# An antibody Fv against a Brevundimonas DUF4160 protein

The Fv covered a surface of strands and loops, edged by a helix and rich in basic side chains, on a DUF4160 domain-containing protein from Brevundimonas. All structures and outcomes here were computed with a structural model and are plausible but experimentally untested.

Target: MPTILQIGPYRFFFYSHEPNEPPHIHVASGRATAKVWTGTVSLARSKGFPAHELGAIIRLVRSNRELFLEAWHDHFGASPNI

Starting Fv: VH: DVQLVESGGGLVQPGGSRKLSCSASGFTFSSNDMHWVRQAPEKGLEWVAYIRSGGDVTYYADTVKGRFTISRDDPKNTLFLQMTSLRSEDTAMYYCVRGKDVGDVNVMDFWGQGTTLTVSS VL: DIVMTQATSSVPVTPGESVSISCRSSKSLTIEPDIIALYWFLQRPGQSPQLLIYRASNRFSGVPDRFSGSGSGTAFTLTISRLEAEDVGVYYCMQDLTNRDTFGAGTKLELK

The two are predicted to dock like this:
């Protein structure tokens, strides 16, 4: 479960076993959690984050989209141009 | 050593107010989520309130929403529960509970010894 | 709110036996295949509750391996193999799927 990026209170990470799903990133701050599809930059699921923080999280994922996509493919064995 | 010490309980009349405190030591209080959980005499556990690290996000059980306010003073390592419009069913032992990250999950890993609030005429 | 049901309120036990405690939820607690919003706590007589199991099956640090959790979806079991006298007390399941945590009513293990 390595952290890919930490921005303020938000920790962006992958779970170790995420096969058979499109690229996504998990976000945590304490018990608050979210799952964001990095391709479409859209929220899959959340718990504990108020609406304005979900907006901020989406903007952070959008700003780092290419970083997260590259990290996803490196982590799960698929390089960008295999 | 981790410690959580609750105080401020005692006897209160219905409709009254009371503020519980929880003094934390042995860990970085400001980095942890915190909870209040209560237990009525000879009854089970009831989650009451949650406050996130930083203090800007709170959630409450329906049974206390609008009457109780959880807050924290991080420089003083203290958690609070302000209670108003108290009812007899609020009679309970109140536990201060730490939310700690264990890997990728936040768990209620440490509980204080509790303070007893009795709401009775 | 999600209702957590522990159908058995009390179980008389003898040290050395194996015992199972059931918990059901009114809604599936499975978030991801291996992420389950289910926890077990023990409250020994005269003590504060302590965490035993998180995510349905993971033992918290310092918890003996005679405690094991299983289940998914809406049905969960805590099993204590080779029960010791110190394992008596009240066992609570809890969910944190939403912003409002809820506990089961508890199952008390007490010596015969």

Numbering is sequential along each chain. Antibody residues are labelled heavy or light, and unlabelled residues belong to the target. Each mutant was made from, and compared with, the working design, the best one up to that point.

## Contacts around Arg31 and Gly48

The first mutant combined heavy Tyr59 to Phe, light Ile31 to Glu and light Asp101 to Glu. The original residues had, respectively, hydrogen-bonded to the Gly48 backbone, grazed Arg45 and formed a salt bridge with Arg31. Predicted affinity decreased, and the model could not place the mutant reliably. Losing the tyrosine hydroxyl or lengthening the bridging acid may have been responsible.

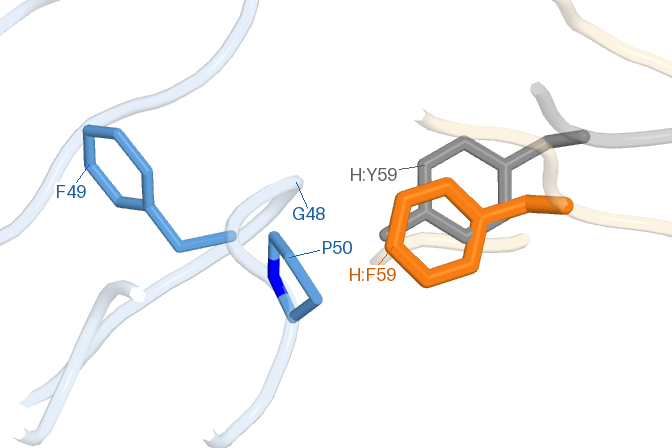
Heavy Tyr59 to Phe near Gly48, Phe49 and Pro50, with the old side chain gray, the new one orange and target residues blue. Only one of the repeated predictions is pictured each time, with dashes for its possible hydrogen bonds; the description keeps to bonds found in a majority of the models.

Heavy Arg52 to Ile, heavy Val57 to Glu and light Asn99 to Asp altered a salt bridge with Glu53, packing on Pro50 and a hydrogen bond to the Gly48 backbone. This mutant was predicted to bind much more weakly, with no dependable pose. Exchanging a positive charge for a negative one near Glu53 was probably unfavorable.

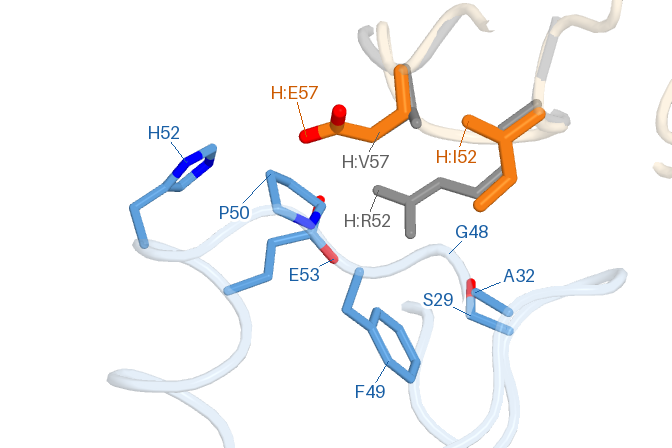
Heavy Arg52 to Ile and Val57 to Glu near Pro50 and Glu53, overlaid on the working design's pose.

Heavy Arg52 to Ile was also combined with heavy Asp104 to Phe, where the aspartate lay against Met1 and Tyr15, and light Asp101 to Asn, at the Arg31 bridge. The set was predicted to be severely damaging. No binding mode emerged, perhaps because two salt bridges were removed together.

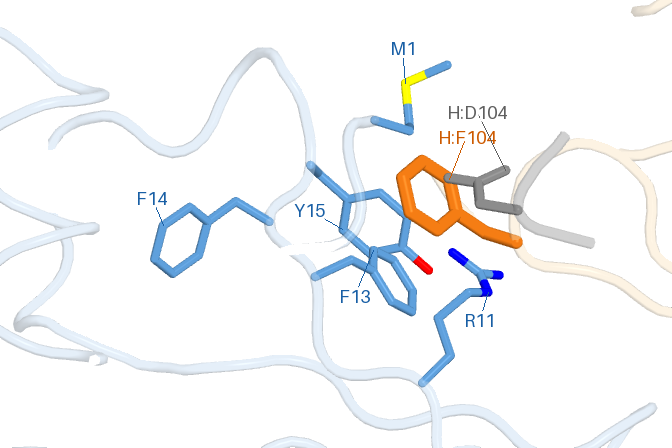
Heavy Asp104 to Phe near Met1, Phe13 and Tyr15, overlaid on the working design's pose.

Heavy Tyr50 to Phe, light Asp96 to Phe and light Asp101 to Asn came next. The tyrosine had packed on Arg31, while the aspartates paired with Lys47 and Arg31, respectively. Predicted affinity fell sharply and the pose was uncertain, plausibly because both basic residues lost an acidic partner.

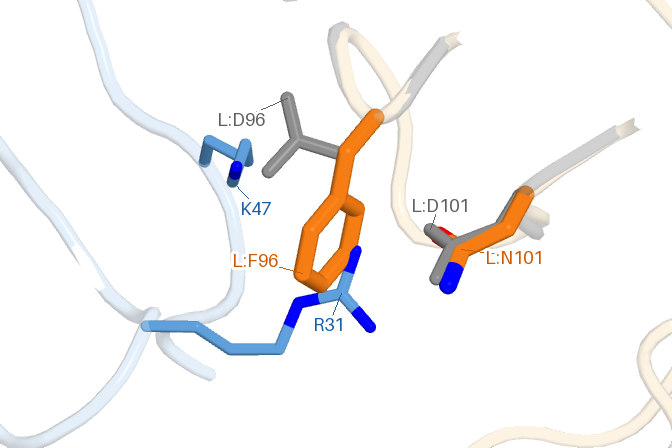
Light Asp96 to Phe and Asp101 to Asn near Lys47 and Arg31, overlaid on the working design's pose.

In the heavy chain, Arg52 to Ile was joined by Ser53 to Asn, at a site without steady contact, and Asn106 to Ser, where the asparagine rested on Gly30 and Arg31. By the model, this mutant was far less likely to bind, and it had no settled orientation. The recurring loss of heavy Arg52 was a likely contributor, though never tested alone.

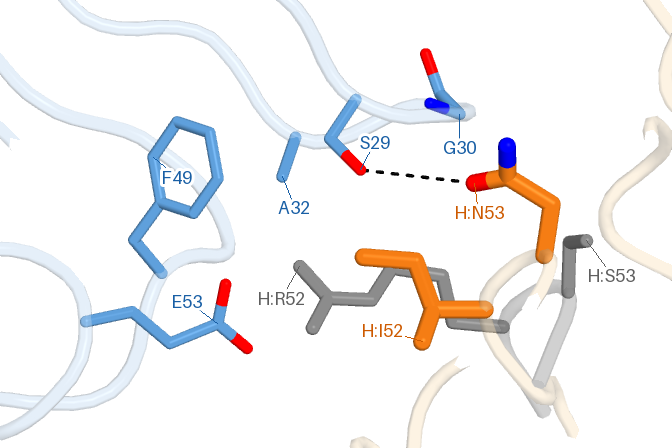
Heavy Arg52 to Ile and Ser53 to Asn near Ser29, Gly30 and Glu53.

Heavy Gly103 to Glu, light Asp96 to Ala and light Asn99 to Ser changed residues that had brushed Arg11, paired with Lys47 and bonded to the Gly48 backbone. Weaker binding was predicted. The complex was too uncertain to interpret, although the shorter light-chain residues may have gripped this stretch less well.

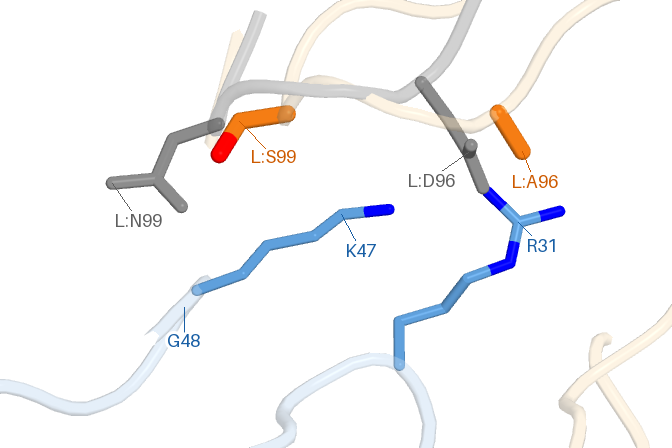
Light Asp96 to Ala and Asn99 to Ser near Arg31, Lys47 and Gly48.

Heavy Gly103 to Trp, heavy Asp104 to Asn and light Asp101 to Phe affected the sites beside Arg11, on Met1 and Tyr15, and opposite Arg31. Predicted affinity dropped steeply, leaving no credible pose. Added bulk and the loss of two acids facing a basic surface were both possible causes.

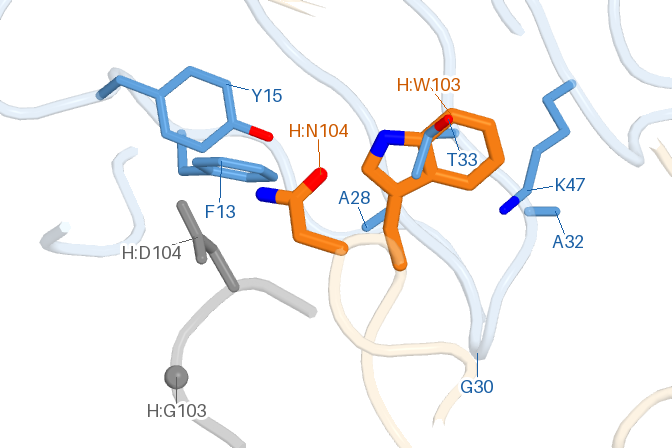
Heavy Gly103 to Trp and Asp104 to Asn near Phe13, Tyr15 and Ala28, overlaid on the working design's pose.

## CDR-H3 and the light-chain loops

Heavy Asp101 to Ile, heavy Asn106 to Tyr and light Ile31 to Glu replaced a faint contact with Gly30, packing on Gly30 and Arg31, and a faint contact with Arg45. Predicted affinity increased, and this became the working design. The isoleucine packed on Gly30 and the tyrosine on Arg31, while the glutamate bridged to Lys47 and made a backbone hydrogen bond with Arg45. Better packing and charge pairing may both have helped.

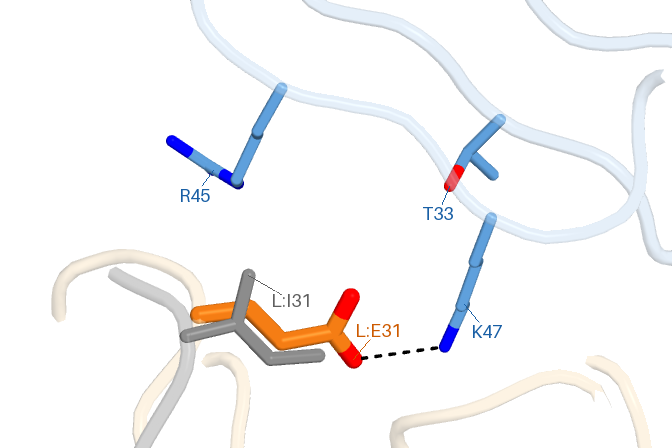
Light Ile31 to Glu near Thr33, Arg45 and Lys47.

The next mutant carried heavy Val57 to Thr, heavy Asp104 to Glu and light Pro33 to Glu, at residues lying on Pro50, on Met1 and marginally against His17. It was predicted to bind more weakly. The new glutamates packed on Met1 and Tyr15, but the threonine only skimmed Pro50, and light Glu31 and Glu32 lost contacts. Removing the proline may have loosened CDR-L1.

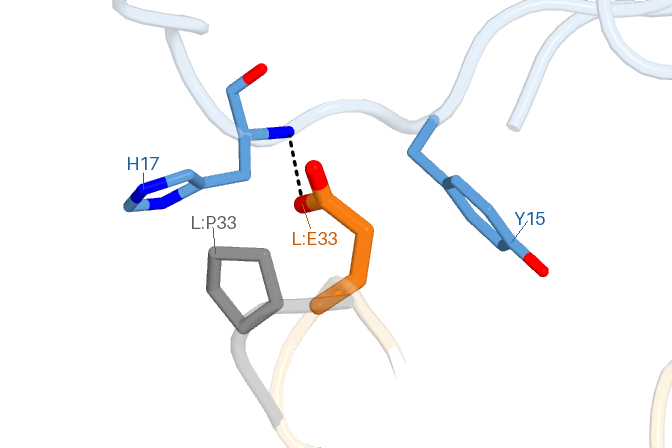
Light Pro33 to Glu near Tyr15 and His17.

Heavy Tyr50 to Arg, heavy Tyr106 to Glu and light Asp101 to Ser changed three partners of Arg31: two packing rings and a salt bridge. The combination was predicted to be highly damaging and could not be positioned with confidence. An arginine facing Arg31, with the original bridging acid gone, was probably repulsive.

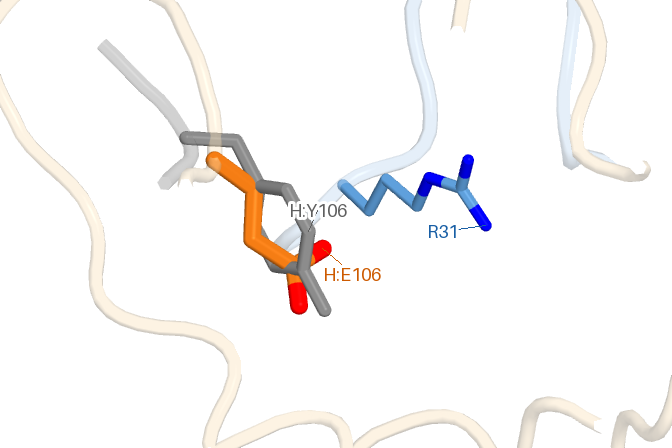
Heavy Tyr106 to Glu near Arg31, overlaid on the working design's pose.

Heavy Tyr106 to Gln, light Leu97 to Asp and light Asn99 to Glu involved residues that packed on Arg31, grazed Lys47 and bonded to the Gly48 backbone. The model judged binding less likely. Glutamine still lay on Arg31, the aspartate bridged to Arg45, and the glutamate bonded to Arg31 and Gly48. However, light Glu31 lost its bonds to Arg45 and Lys47, which, along with the missing ring, may have outweighed these additions.

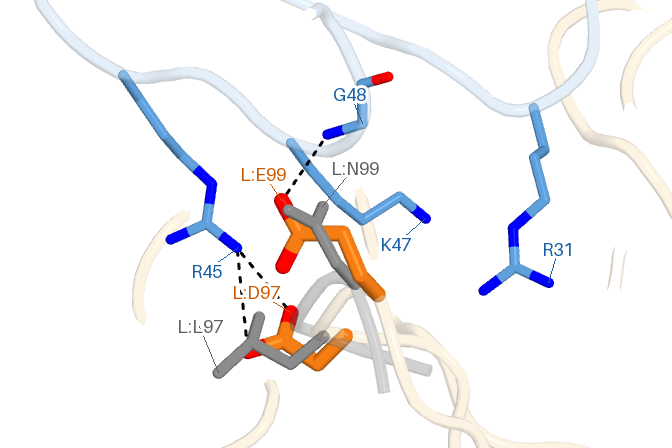
Light Asn99 to Glu and Leu97 to Asp near Arg31, Arg45, Lys47 and Gly48.

Heavy Tyr106 to Ile and light Ile35 to Pro replaced side chains resting on Arg31 and Tyr15. Predicted affinity decreased greatly, and no reliable pose remained. Isoleucine offers arginine no flat face, and proline may have distorted CDR-L1.

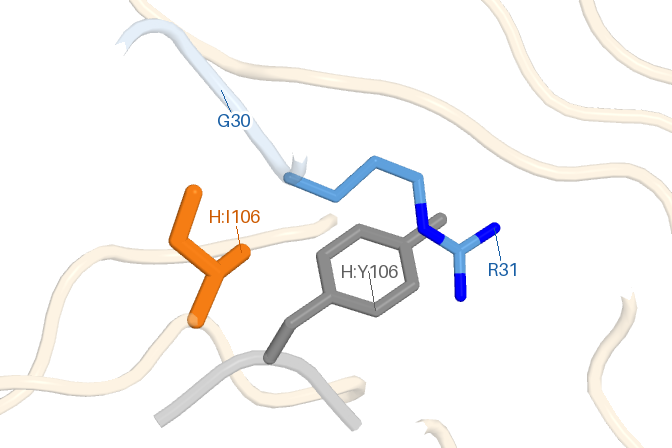
Heavy Tyr106 to Ile near Gly30 and Arg31.

Heavy Ile101 to Trp and heavy Asp104 to Glu enlarged the residues on Gly30 and Met1. The pair was predicted to be advantageous and was carried forward. Tryptophan covered Ala28 and Thr33 and bonded to the Gly30 backbone, while glutamate bonded to Met1 and Ser16 and packed on Tyr15. Greater reach probably helped, although the same glutamate had appeared in a mutant predicted to be weaker.

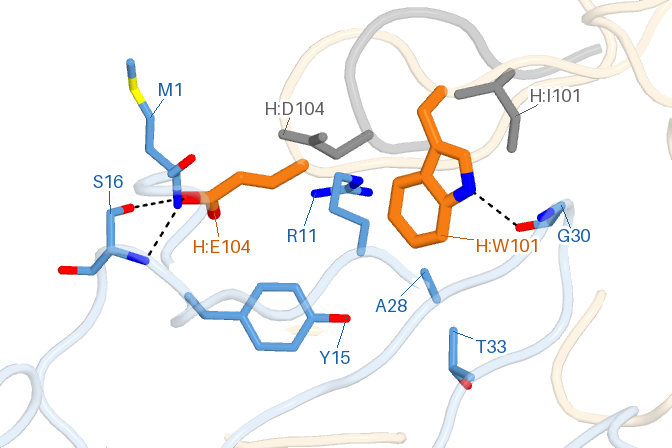
Heavy Asp104 to Glu and Ile101 to Trp near Met1, Ser16, Ala28, Gly30 and Thr33.

Heavy Tyr106, then on Gly30 and Arg31, was changed to His, and light Leu97, barely reaching Lys47, to Ile. Predicted binding weakened. The isoleucine remained peripheral, while histidine kept Arg31 but lost Gly30, suggesting that the smaller ring filled the site less well.

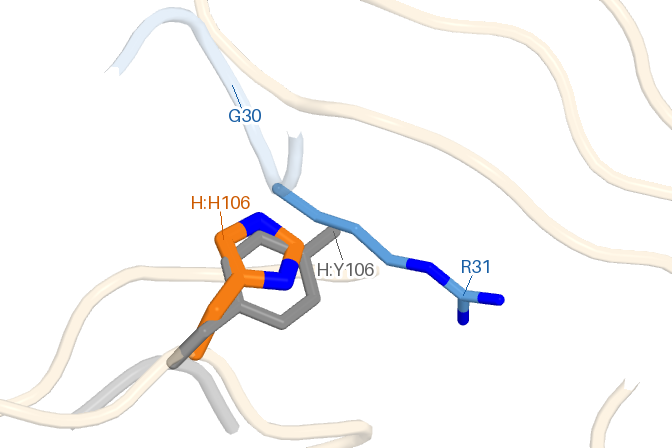
Heavy Tyr106 to His near Gly30 and Arg31.

## The Gly30–Arg31 loop and its flanks

Heavy Asp33, which packed on Gly30 and bonded to the Arg31 backbone, was changed to Trp alone. The mutation was predicted to be severely damaging, and the model found no consistent pose. The bulky indole probably could neither fit nor replace the carboxylate's hydrogen bond.

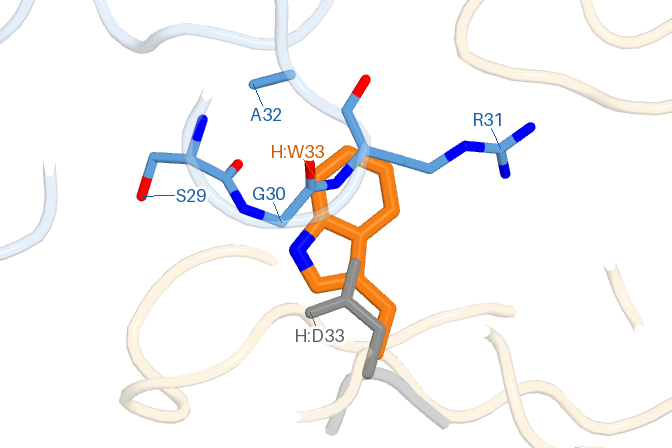
Heavy Asp33 to Trp near Gly30 and Arg31, overlaid on the working design's pose.

Heavy Tyr59 to Met, light Pro33 to Asn and light Asp96 to Thr altered a bond to Gly48, a glancing contact with His17 and a backbone bond with Lys47. The set was predicted to be tolerated, with little change, but was not retained. Methionine made no steady contact, asparagine touched the target only lightly, and threonine kept the backbone bond. New packing by light Asn99 on Arg31 and Lys47 may have compensated.

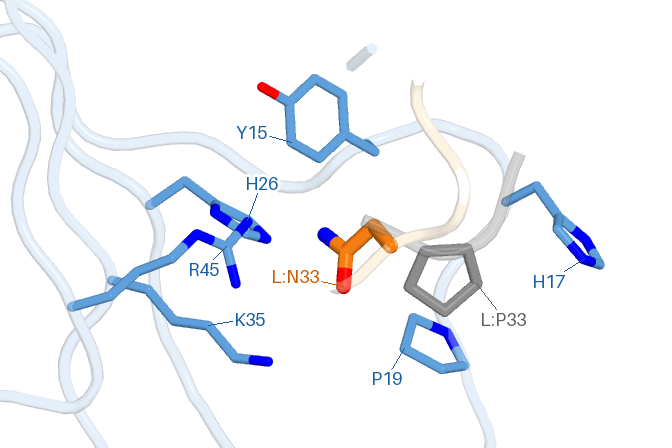
Light Pro33 to Asn near Tyr15, His17, Pro19 and His26.

Heavy Trp101 to Ser, light Ile35 to Ala and light Asn99 to Asp followed. The tryptophan had contacted Ala28, Gly30 and Thr33, the isoleucine had lain on Tyr15 and His17, and the asparagine had only skimmed Arg31, Lys47 and Gly48. Tighter binding was predicted, making this the working design. Serine hardly reached Gly30, but aspartate bonded to the Gly48 backbone, and light Glu32 and Asp34 joined the alanine on Tyr15. The smaller residues may have let CDR-L1 settle closer.

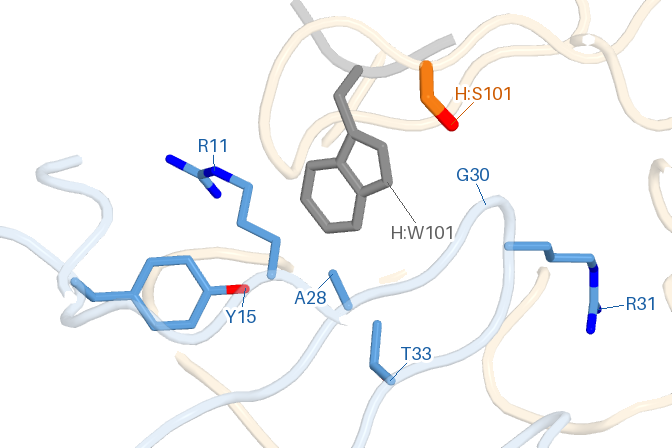
Heavy Trp101 to Ser near Ala28, Gly30 and Thr33.

Heavy Tyr50, packed on Arg31, was changed to Val alone. Predicted affinity increased, and the mutation was kept. Valine still touched Arg31, while heavy Arg52 gained packing there and hydrogen bonds to Ser29 and the Gly48 backbone. Removing the ring apparently gave that arginine room.

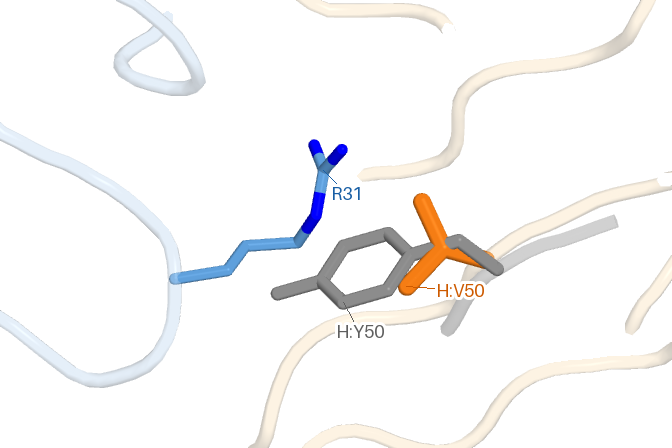
Heavy Tyr50 to Val near Arg31.

## The complete interface

This last mutant was the best design overall, predicted to bind far more tightly than the starting Fv and with a confidently modelled interface.

Final Fv: VH: DVQLVESGGGLVQPGGSRKLSCSASGFTFSSNDMHWVRQAPEKGLEWVAVIRSGGDVTYYADTVKGRFTISRDDPKNTLFLQMTSLRSEDTAMYYCVRGKSVGEVYVMDFWGQGTTLTVSS VL: DIVMTQATSSVPVTPGESVSISCRSSKSLTEEPDAIALYWFLQRPGQSPQLLIYRASNRFSGVPDRFSGSGSGTAFTLTISRLEAEDVGVYYCMQDLTDRDTFGAGTKLELK

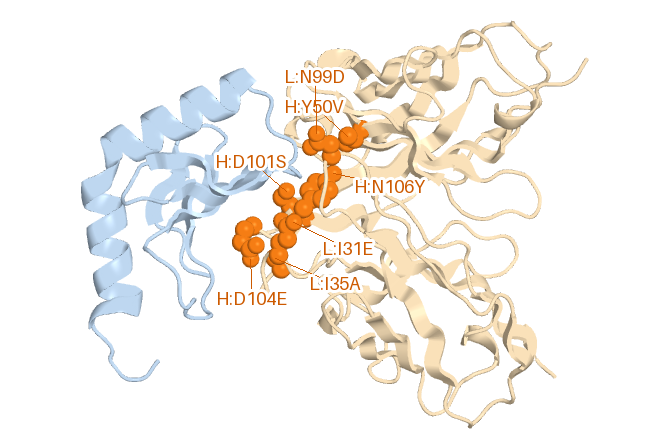
The final complex, with the target pale blue, the Fv pale orange and side chains that differ from the start as orange spheres.

The predictions favored surrounding Arg31 with an aspartate at light 101 for its charge, an aspartate at heavy 33 for its backbone, and tyrosine at heavy 106 and a compact valine at heavy 50 for packing. Heavy Arg52 suited Glu53 and the nearby loops. Acids at light 31, 32 and 96 complemented Arg45 and Lys47, while light Asp99 and heavy Tyr59 bonded to Gly48, although light 96 and heavy 59 tolerated joint replacement. Heavy Glu104, light Asp34 and a small light Ala35 covered the patch around Met1 and Tyr15, and heavy 101 needed no bulk.

The model most clearly disfavored tryptophan at heavy 33. Every mutant that replaced heavy Arg52, heavy Tyr106 or light Asp101 also had lower predicted affinity, so these are best preserved, though none was changed in isolation.